# Recognizing the sheet and helix of a ribosome hibernation factor

A surface that mixes exposed backbone, nonpolar side chains and charges of both signs poses a difficult chemical problem: a binder must cover the nonpolar parts without depriving neighbouring polar groups of partners. Here that surface belongs to ribosome hibernation promoting factor from Gammaproteobacteria, and the binder is a 124-residue nanobody. All structures and effects on binding come from computational prediction, and none is measured.

Target sequence: MQITITDDGIKVTDALKQYILDKFKRLERITHKTTTIHITLSLENLDQVAKALVHTHGTEFYASAENESLYPAIDTLIDRIEQQINKHKQKIKEKRHDRSEKYGPEESKEL

Starting nanobody: QVQLVESGGSLVQPGGSLRLSCAASGRTSRFFIVGWFRQAPGKEREFVAAIPDGIEKPNYADSAKGRFTLSRDNTKNTVYLQMNSLKPDDTAVYYCAANPQGAILRDDDDYDYWGQGTQVTVSS

This is the structural model for those sequences.
């Protein structure tokens, strides 16, 4: 898993970097070993904005979160990514079940 | 509530160009992801292009690459789809769609807000 952090208008301390790295390690259980994560941190008006592009299982997942404080924004961001990955996995499982009725697999193998 | 309004659909000859617009209105005017989908009669709705604001370049379906250009004007909260070298196969209703939080760009189930559509017809 590779994680890249880009900032624009936010001071990124070592503590903040470590927080992000530690939080995003939780995705390892539901992602591929070659997963890449690009995180952008910015200040928009009074809001701290965190955005992510996660490429795993041949799929790109995009999420954004904002809060007056950056740590809650990051927490929300990872929750949204996790929900999207799990939703995608469930869709693939349902399509395989429906294949026995009508259609074959529609996407590349993932997981 | 947010409303998406498409405009710019028209009848054009093969090889022609059109520019579609998608304007968002309402208090929650900032979308992280805005995309375009299209549906021809008797076919499933398909992805055309999408832009994830501030993190990546626009993404295009293979059928759109090299011919269509997606751009965003955040000051007007408007997204434009410039369509060049139009073909009869591009005939469809084009829908603007958006998600404020995130999506798999090509998955129409991931978009929470949809416009009513604008008709594009490419015919002699």
């Amino acid at each position: 898993m590779q994680i890249t952090i880009t900032d624009d208008g936010i001071k990124v301390t070592d503590a903040l970097k470590q927080y992000i790295l530690d939080k995003f390690k939780r995705l390892e259980r539901i992602t591929h070993k070659t997963t890449t994560i690009h995180i952008t941190l910015s200040l928009e008006n009074l809001d701290q904005v965190a955005k992510a592009l996660v490429h795993t299982h041949g799929t790109e997942f995009y999420a954004s979160a904002e809060n007056e404080s950056l740590y809650p924004a990051i927490d929300t961001l990872i929750d949204r990514i996790e929900q999207q990955i799990n939703k995608h996995k469930q869709k693939i499982k349902e399509k395989r079940h429906d294949r026995s009725e009508k259609y074959g697999p529609e996407e590349s193998k993932e997981l | 509530q947010v409303q998406l309004v498409e405009s710019g659909g028209s009848l054009v000859q093969p090889g022609g160009s059109l520019r579609l617009s998608c304007a968002a209105s309402g208090r929650t005017s900032r979308f992280f992801i805005v995309g375009w989908f299209r549906q021809a009669p008797g076919k499933e709705r398909e992805f055309v292009a999408a832009i994830p604001d501030g993190i990546e370049k626009p993404n295009y379906a293979d059928s759109a690459k090299g011919r269509f250009t997606l751009s965003r004007d955040n000051t007007k909260n408007t997204v434009y789809l410039q369509m060049n070298s139009l073909k009869p196969d591009d005939t469809a209703v084009y829908y603007c769609a958006a998600n404020p939080q995130g999506a798999i760009l090509r998955d129409d189930d991931d978009y929470d807000y949809w416009g009513q559509g604008t008709q594009v017809t490419v015919s002699s």

Residues are numbered sequentially along each chain, not by an antibody scheme. Substitutions are always in the binder, and each variant is built on and compared with the best design so far, called the reference.

Initially, CDR1 and CDR2 lie against the target's strands, around K51, L53 and Y62. In CDR3, Q101 and A103 pair with the backbone of target S64 and Y62, while D107, D109 and D110 form salt bridges with the target's helical lysines, K87 and K91.

## The sheet face and the helical lysines

According to the structural model, I33Y/I55Q leaves binding about unchanged, so the starting design remains the reference. Binder Y33 rests on target Y62, which isoleucine only grazed, but Q55 keeps only target L53, losing K51, A52 and Y62. A gain at one position may offset a loss at the other.

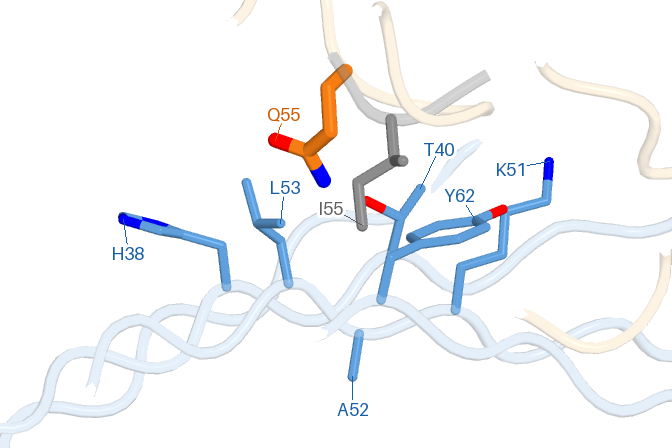
I55Q near target K51, A52, L53 and Y62, with the old side chain gray, the new one orange and target residues blue. Dashes in these pictures mark polar contacts in a single prediction; a bond that most other predictions lack is treated as absent in the text.

Predicted binding strength for I104P/D107Y is far lower than for the reference. Binder I104 lay against target T59, F61 and H88, and D107 paired with target K91; the variant cannot be placed reliably. Proline restricts the backbone and tyrosine removes a charge, so either could be responsible.

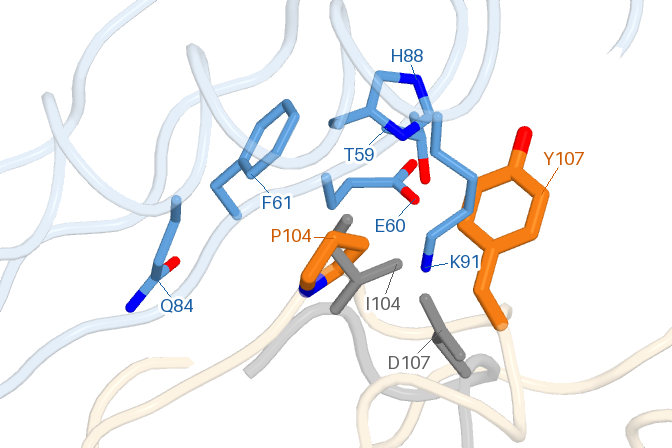
I104P/D107Y beside target T59, F61, H88 and K91.

Under D107N/D109L, the interface is expected to become much weaker. Both aspartates formed salt bridges with target K91; N107 now scarcely reaches it, and L109 offers a backbone hydrogen bond instead. Binder D110 also loses target K87, suggesting that the acidic cluster works as a unit.

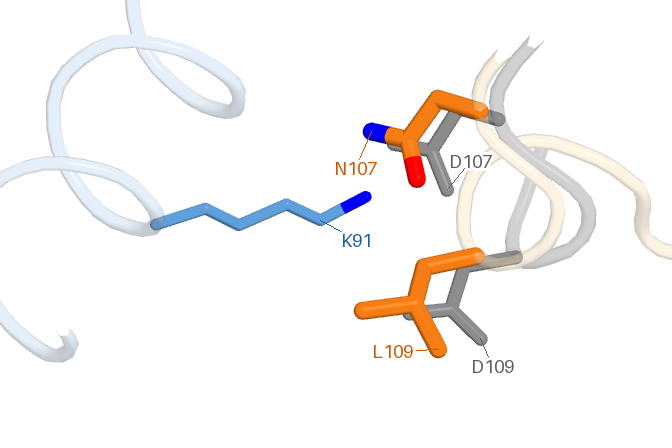
D107N/D109L around target K91.

The modelled D53F/G102M complex binds more tightly than the reference and replaces it. Binder F53 gives up the salt bridge to target K51 but keeps the backbone hydrogen bond and adds one to Y62. Where glycine made only glancing contact, M102 lies against target A63, R80 and Q84. Methionine plausibly fills space between sheet and helix, although the two contributions cannot be separated.

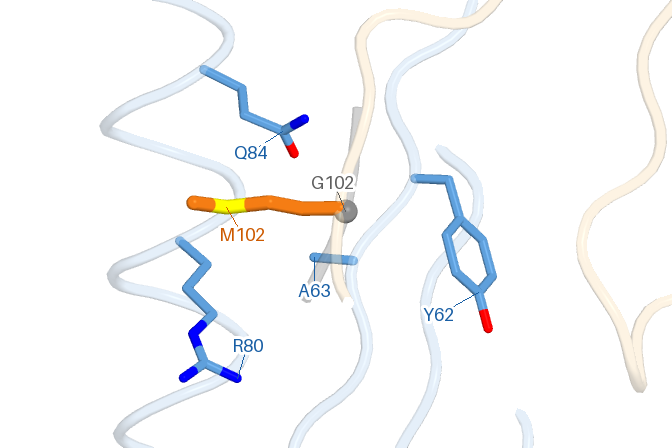
G102M among target Y62, A63, R80 and Q84.

## CDR2 and the surroundings of target Y62

In the I55K variant, the predicted interaction is greatly weakened. Binder I55 covered target K51, A52, L53 and Y62, whereas lysine forms a salt bridge with target D8 in an altered pose. A charge seems a poor exchange for covering this largely nonpolar patch, particularly beside another lysine.

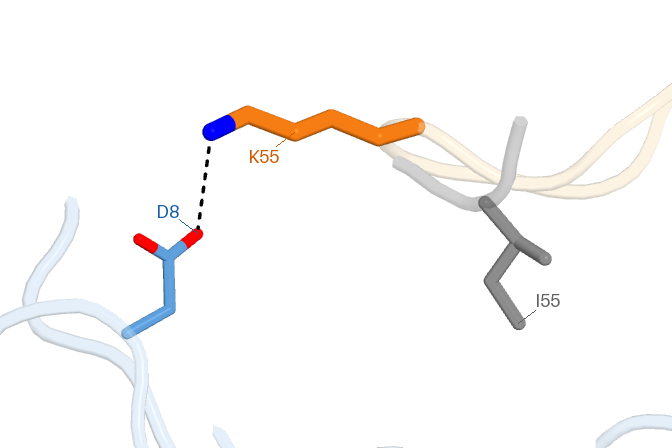
I55K and target D8, with the old binder laid onto the new pose.

The model indicates that G54L/I104L sharply decreases binding. Binder G54 lightly brushed target T40 and K51, and I104 sat against target F61 and H88. No dependable pose emerges, and this pair alone cannot show which leucine is at fault.

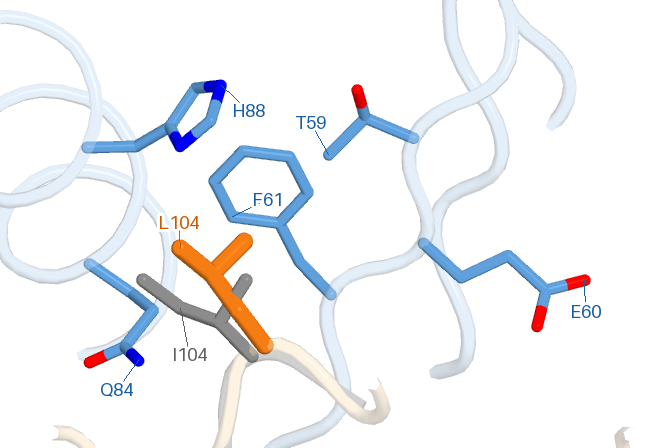
I104L near target F61, Q84 and H88.

Computed binding for R30N/P52W seems far below that of the reference, and its placement is uncertain. Asparagine cannot reproduce the salt bridges from binder R30 to target E44, D47 and E66. Tryptophan may also be too bulky where P52 met target Y62.

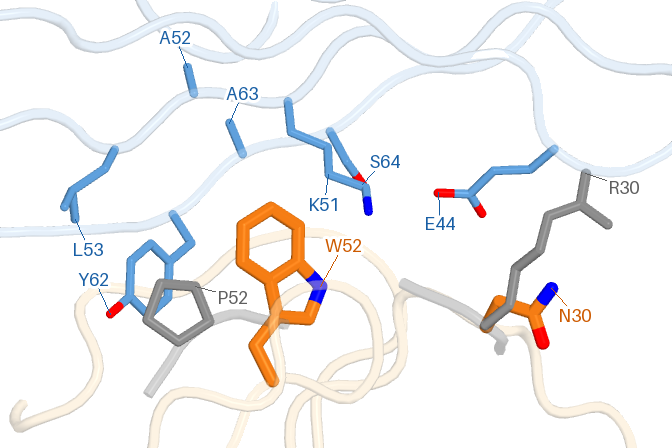
R30N/P52W with target E44, K51, L53 and Y62.

With N59T, the interface is predicted to become stronger, and this variant becomes the reference. Binder residue 59 touches target E60 both before and after, while binder I104 gains contact with target K87. These small differences do not clearly explain the improvement.

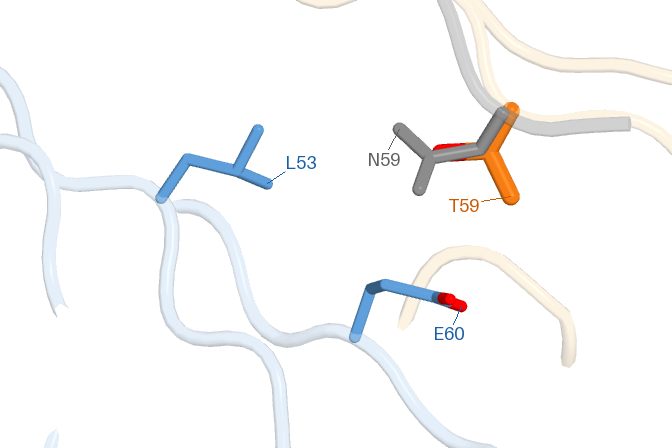
N59T beside target L53 and E60.

The I33F/D109N complex is computed to bind far less tightly than the reference. Binder F33 contacts target Y62 as isoleucine did, but N109 loses the salt bridge to target K91, and binder F53 loses its backbone bond to Y62. The missing charge is a plausible cause, though it is not tested alone.

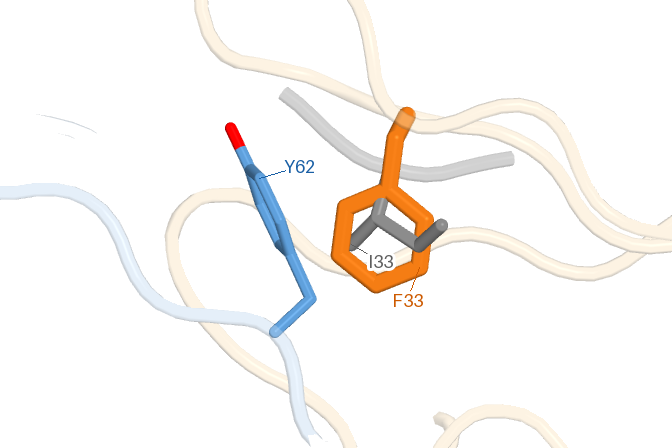
I33F against target Y62.

In G54I/I55L, the modelled interaction is strengthened, and both substitutions are carried forward. Binder I54 reaches target E44 and K51, while L55 keeps target L53 and Y62 but releases K51 and A52. The pair appears to share out the surface, with position 54 covering K51. Elsewhere, binder F31 gains target E66 and R106 gains target E60, although R30 loses target E44.

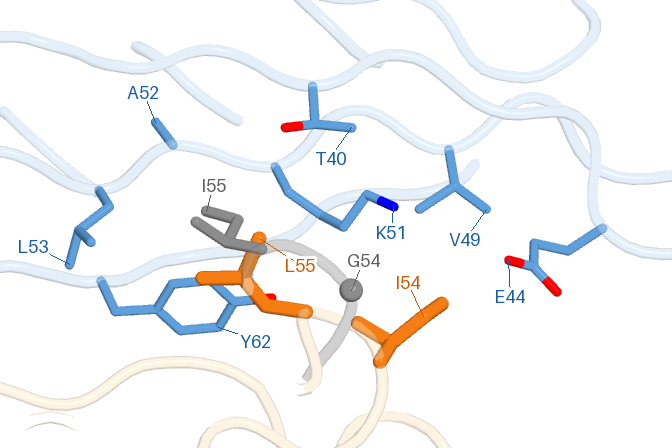
G54I/I55L among target E44, K51, L53 and Y62.

## The outer contacts and the sheet–helix junction

By the model's estimate, F31A/R106Y greatly decreases binding. Binder F31 covered target V49 and E66, and R106 formed a salt bridge with target E60. Removing both the ring and the charge leaves no well-defined complex.

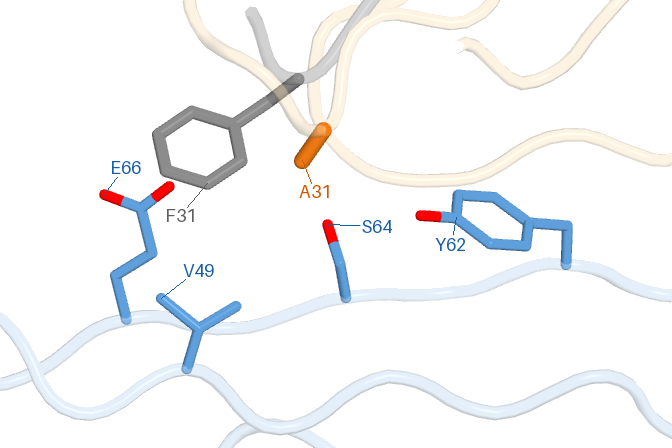
F31A near target V49, S64 and E66.

Predicted binding for D107S/D110N is much weaker than for the reference. The salt bridges to target K91 and K87 disappear: binder S107 makes no lasting contact, and N110 only skims target Q84 and K87. Neutral polar groups apparently cannot stand in for these carboxylates.

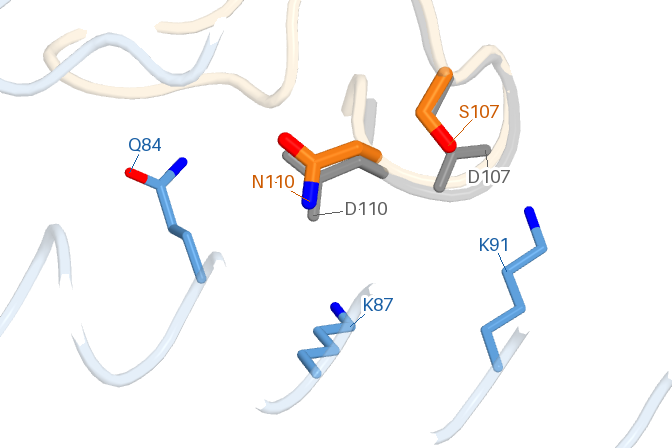
D107S/D110N facing target Q84, K87 and K91.

Under I104L alone, the interface is expected to become far weaker. Isoleucine fitted against target F61, Q84 and H88, but its isomer yields no reliable pose. Because size and hydrophobicity hardly change, branching at the β-carbon probably matters, through either fit or backbone preference. This substitution could also account for the G54L/I104L result.

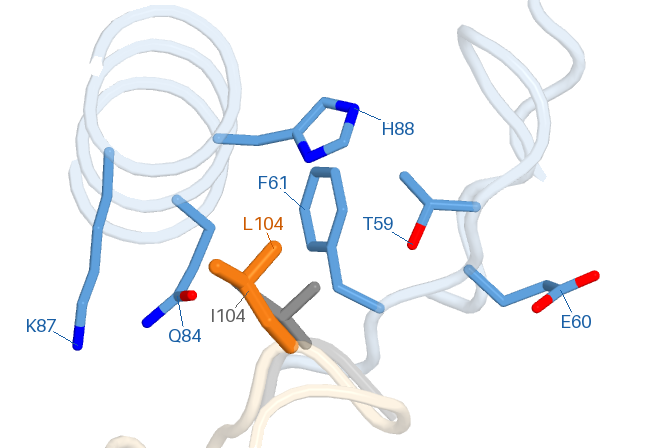
I104L among target F61, Q84, K87 and H88.

## The CDR3 strand and its flanks

The modelled P52D/Q101N complex binds much less tightly than the reference, and its geometry is unresolved. Binder P52 rested on target Y62, while Q101 paired with the backbone of target S64 and hydrogen-bonded to E66 and R80. Aspartate puts a charge beside the aromatic ring, and asparagine may be too short to reach glutamine's partners.

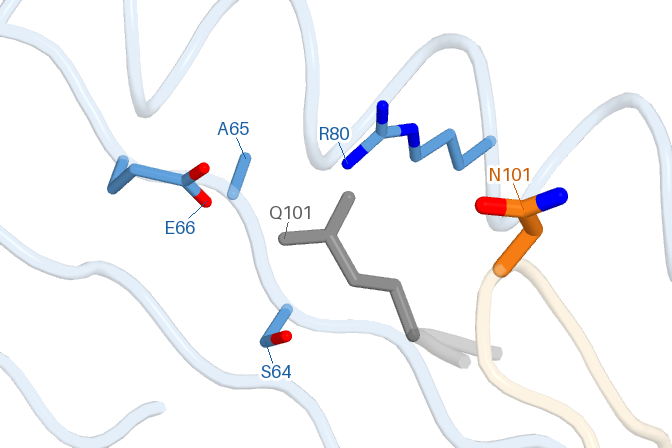
Q101N near target S64, E66 and R80, with the variant laid onto the earlier design's pose.

In Q101N/A103L, the computed interaction is severely weakened, again without a trustworthy pose. Besides shortening residue 101, the variant enlarges binder A103, whose backbone bonded to target Y62 and Q84. Leucine may crowd this close approach, but Q101N is common to both variants and neither isolates it.

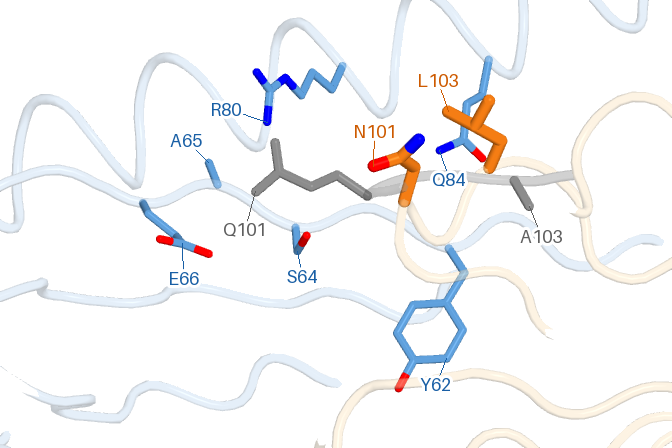
Q101N/A103L beside target Y62, S64, E66, R80 and Q84.

According to the model, D107E/D110T decreases binding substantially. Binder E107 preserves the salt bridge to target K91, whereas T110 loses target K87 and finds no stable partner. This points toward the charge at 110, although contacts also shift elsewhere, including loss of the bond from binder Q101 to target E66.

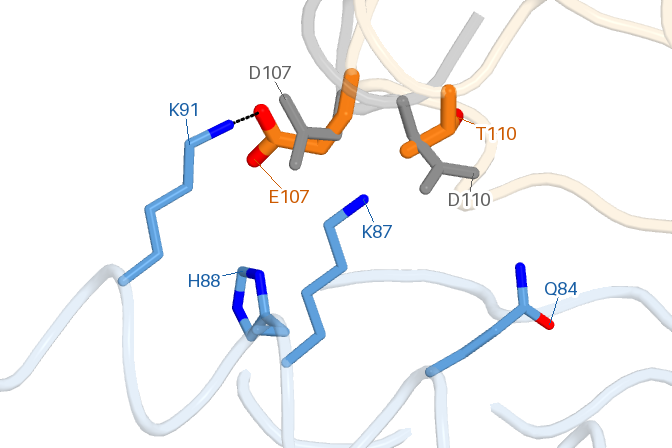
D107E/D110T facing target K87 and K91.

Binding of R30W/R106N is predicted to be far poorer than that of the reference. The binder's arginines paired with target D47 and E60, respectively, and without them no clear pose is found. Losing positive charge opposite these acids is a likely cause, but neither arginine is tested separately.

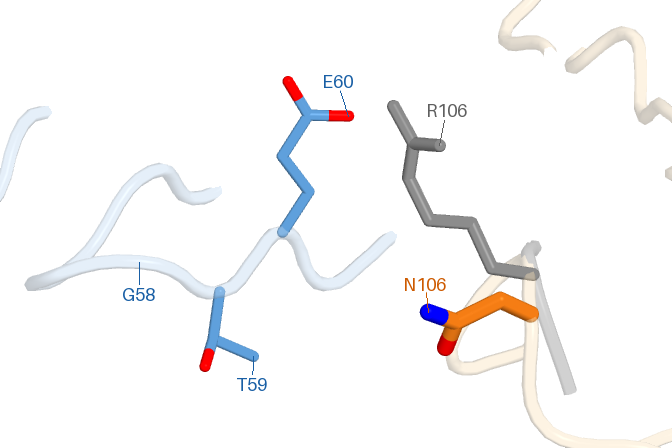
R106N near target G58, T59 and E60.

With F31I, the modelled interface becomes much weaker. Phenylalanine lay on target V49 and E66, but isoleucine holds no consistent contact. Binder R30, I54 and L55 also lose target D47, E44 and Y62, respectively, despite new contacts by binder F32 and P52. The ring's reach or flatness seems to help seat the neighbouring loops.

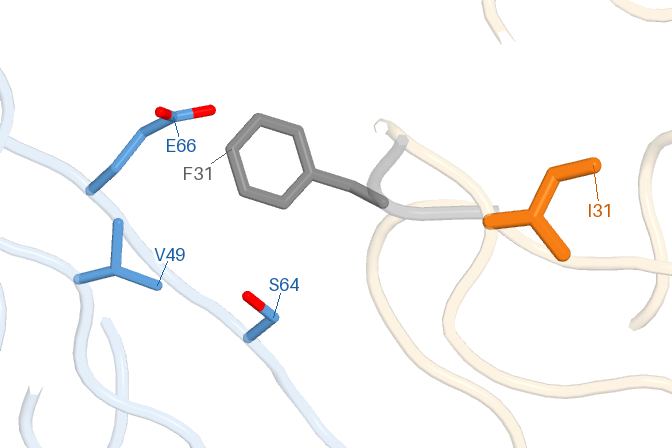
F31I beside target V49, S64 and E66.

The I104N/D109K complex is expected to bind far less tightly than the reference and cannot be positioned with confidence. Asparagine puts a polar group where binder I104 met target F61, Q84 and H88. Lysine replaces the salt bridge from binder D109 to target K91 with probable repulsion.

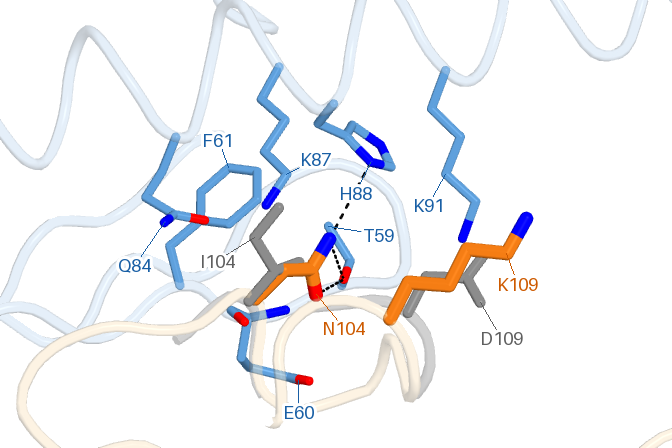
I104N/D109K near target F61, Q84, H88 and K91.

## The assembled interface

The best design overall carries D53F/G54I/I55L/N59T/G102M. Its predicted binding is far stronger than that of the starting nanobody, and its interface is modelled with confidence.

Final nanobody: QVQLVESGGSLVQPGGSLRLSCAASGRTSRFFIVGWFRQAPGKEREFVAAIPFILEKPTYADSAKGRFTLSRDNTKNTVYLQMNSLKPDDTAVYYCAANPQMAILRDDDDYDYWGQGTQVTVSS

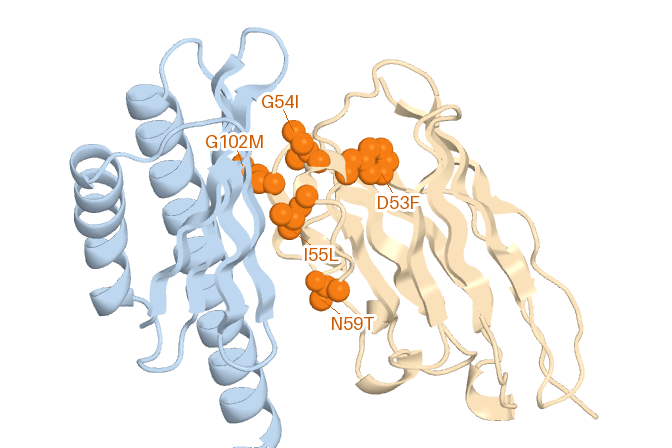
The whole final complex, with the target pale blue, the binder pale orange and side chains that differ from the start as orange spheres.

## What the target asks of a binder

The predictions favor a CDR3 that pairs its backbone with target E60, Y62 and S64, keeping glutamine at binder position 101 and alanine at 103. Between sheet and helix they favor methionine at 102, introduced together with F53, and isoleucine at 104, where even leucine is costly.

On the sheet, the favored binder side chains are nonpolar: phenylalanine at 31 over target V49 and E66, proline at 52 against Y62, and isoleucine and leucine at 54 and 55 across K51, L53 and Y62. Threonine is preferred to asparagine at binder position 59.

Around this core, the predictions favor complementary charges, with binder arginines 30 and 106 opposite target D47 and E60, and binder aspartates 107, 109 and 110 opposite target K91 and K87. They argue against neutralizing or reversing these charges, though the evidence comes from paired substitutions. The clearest individual changes to avoid are lysine at 55, isoleucine at 31 and leucine at 104.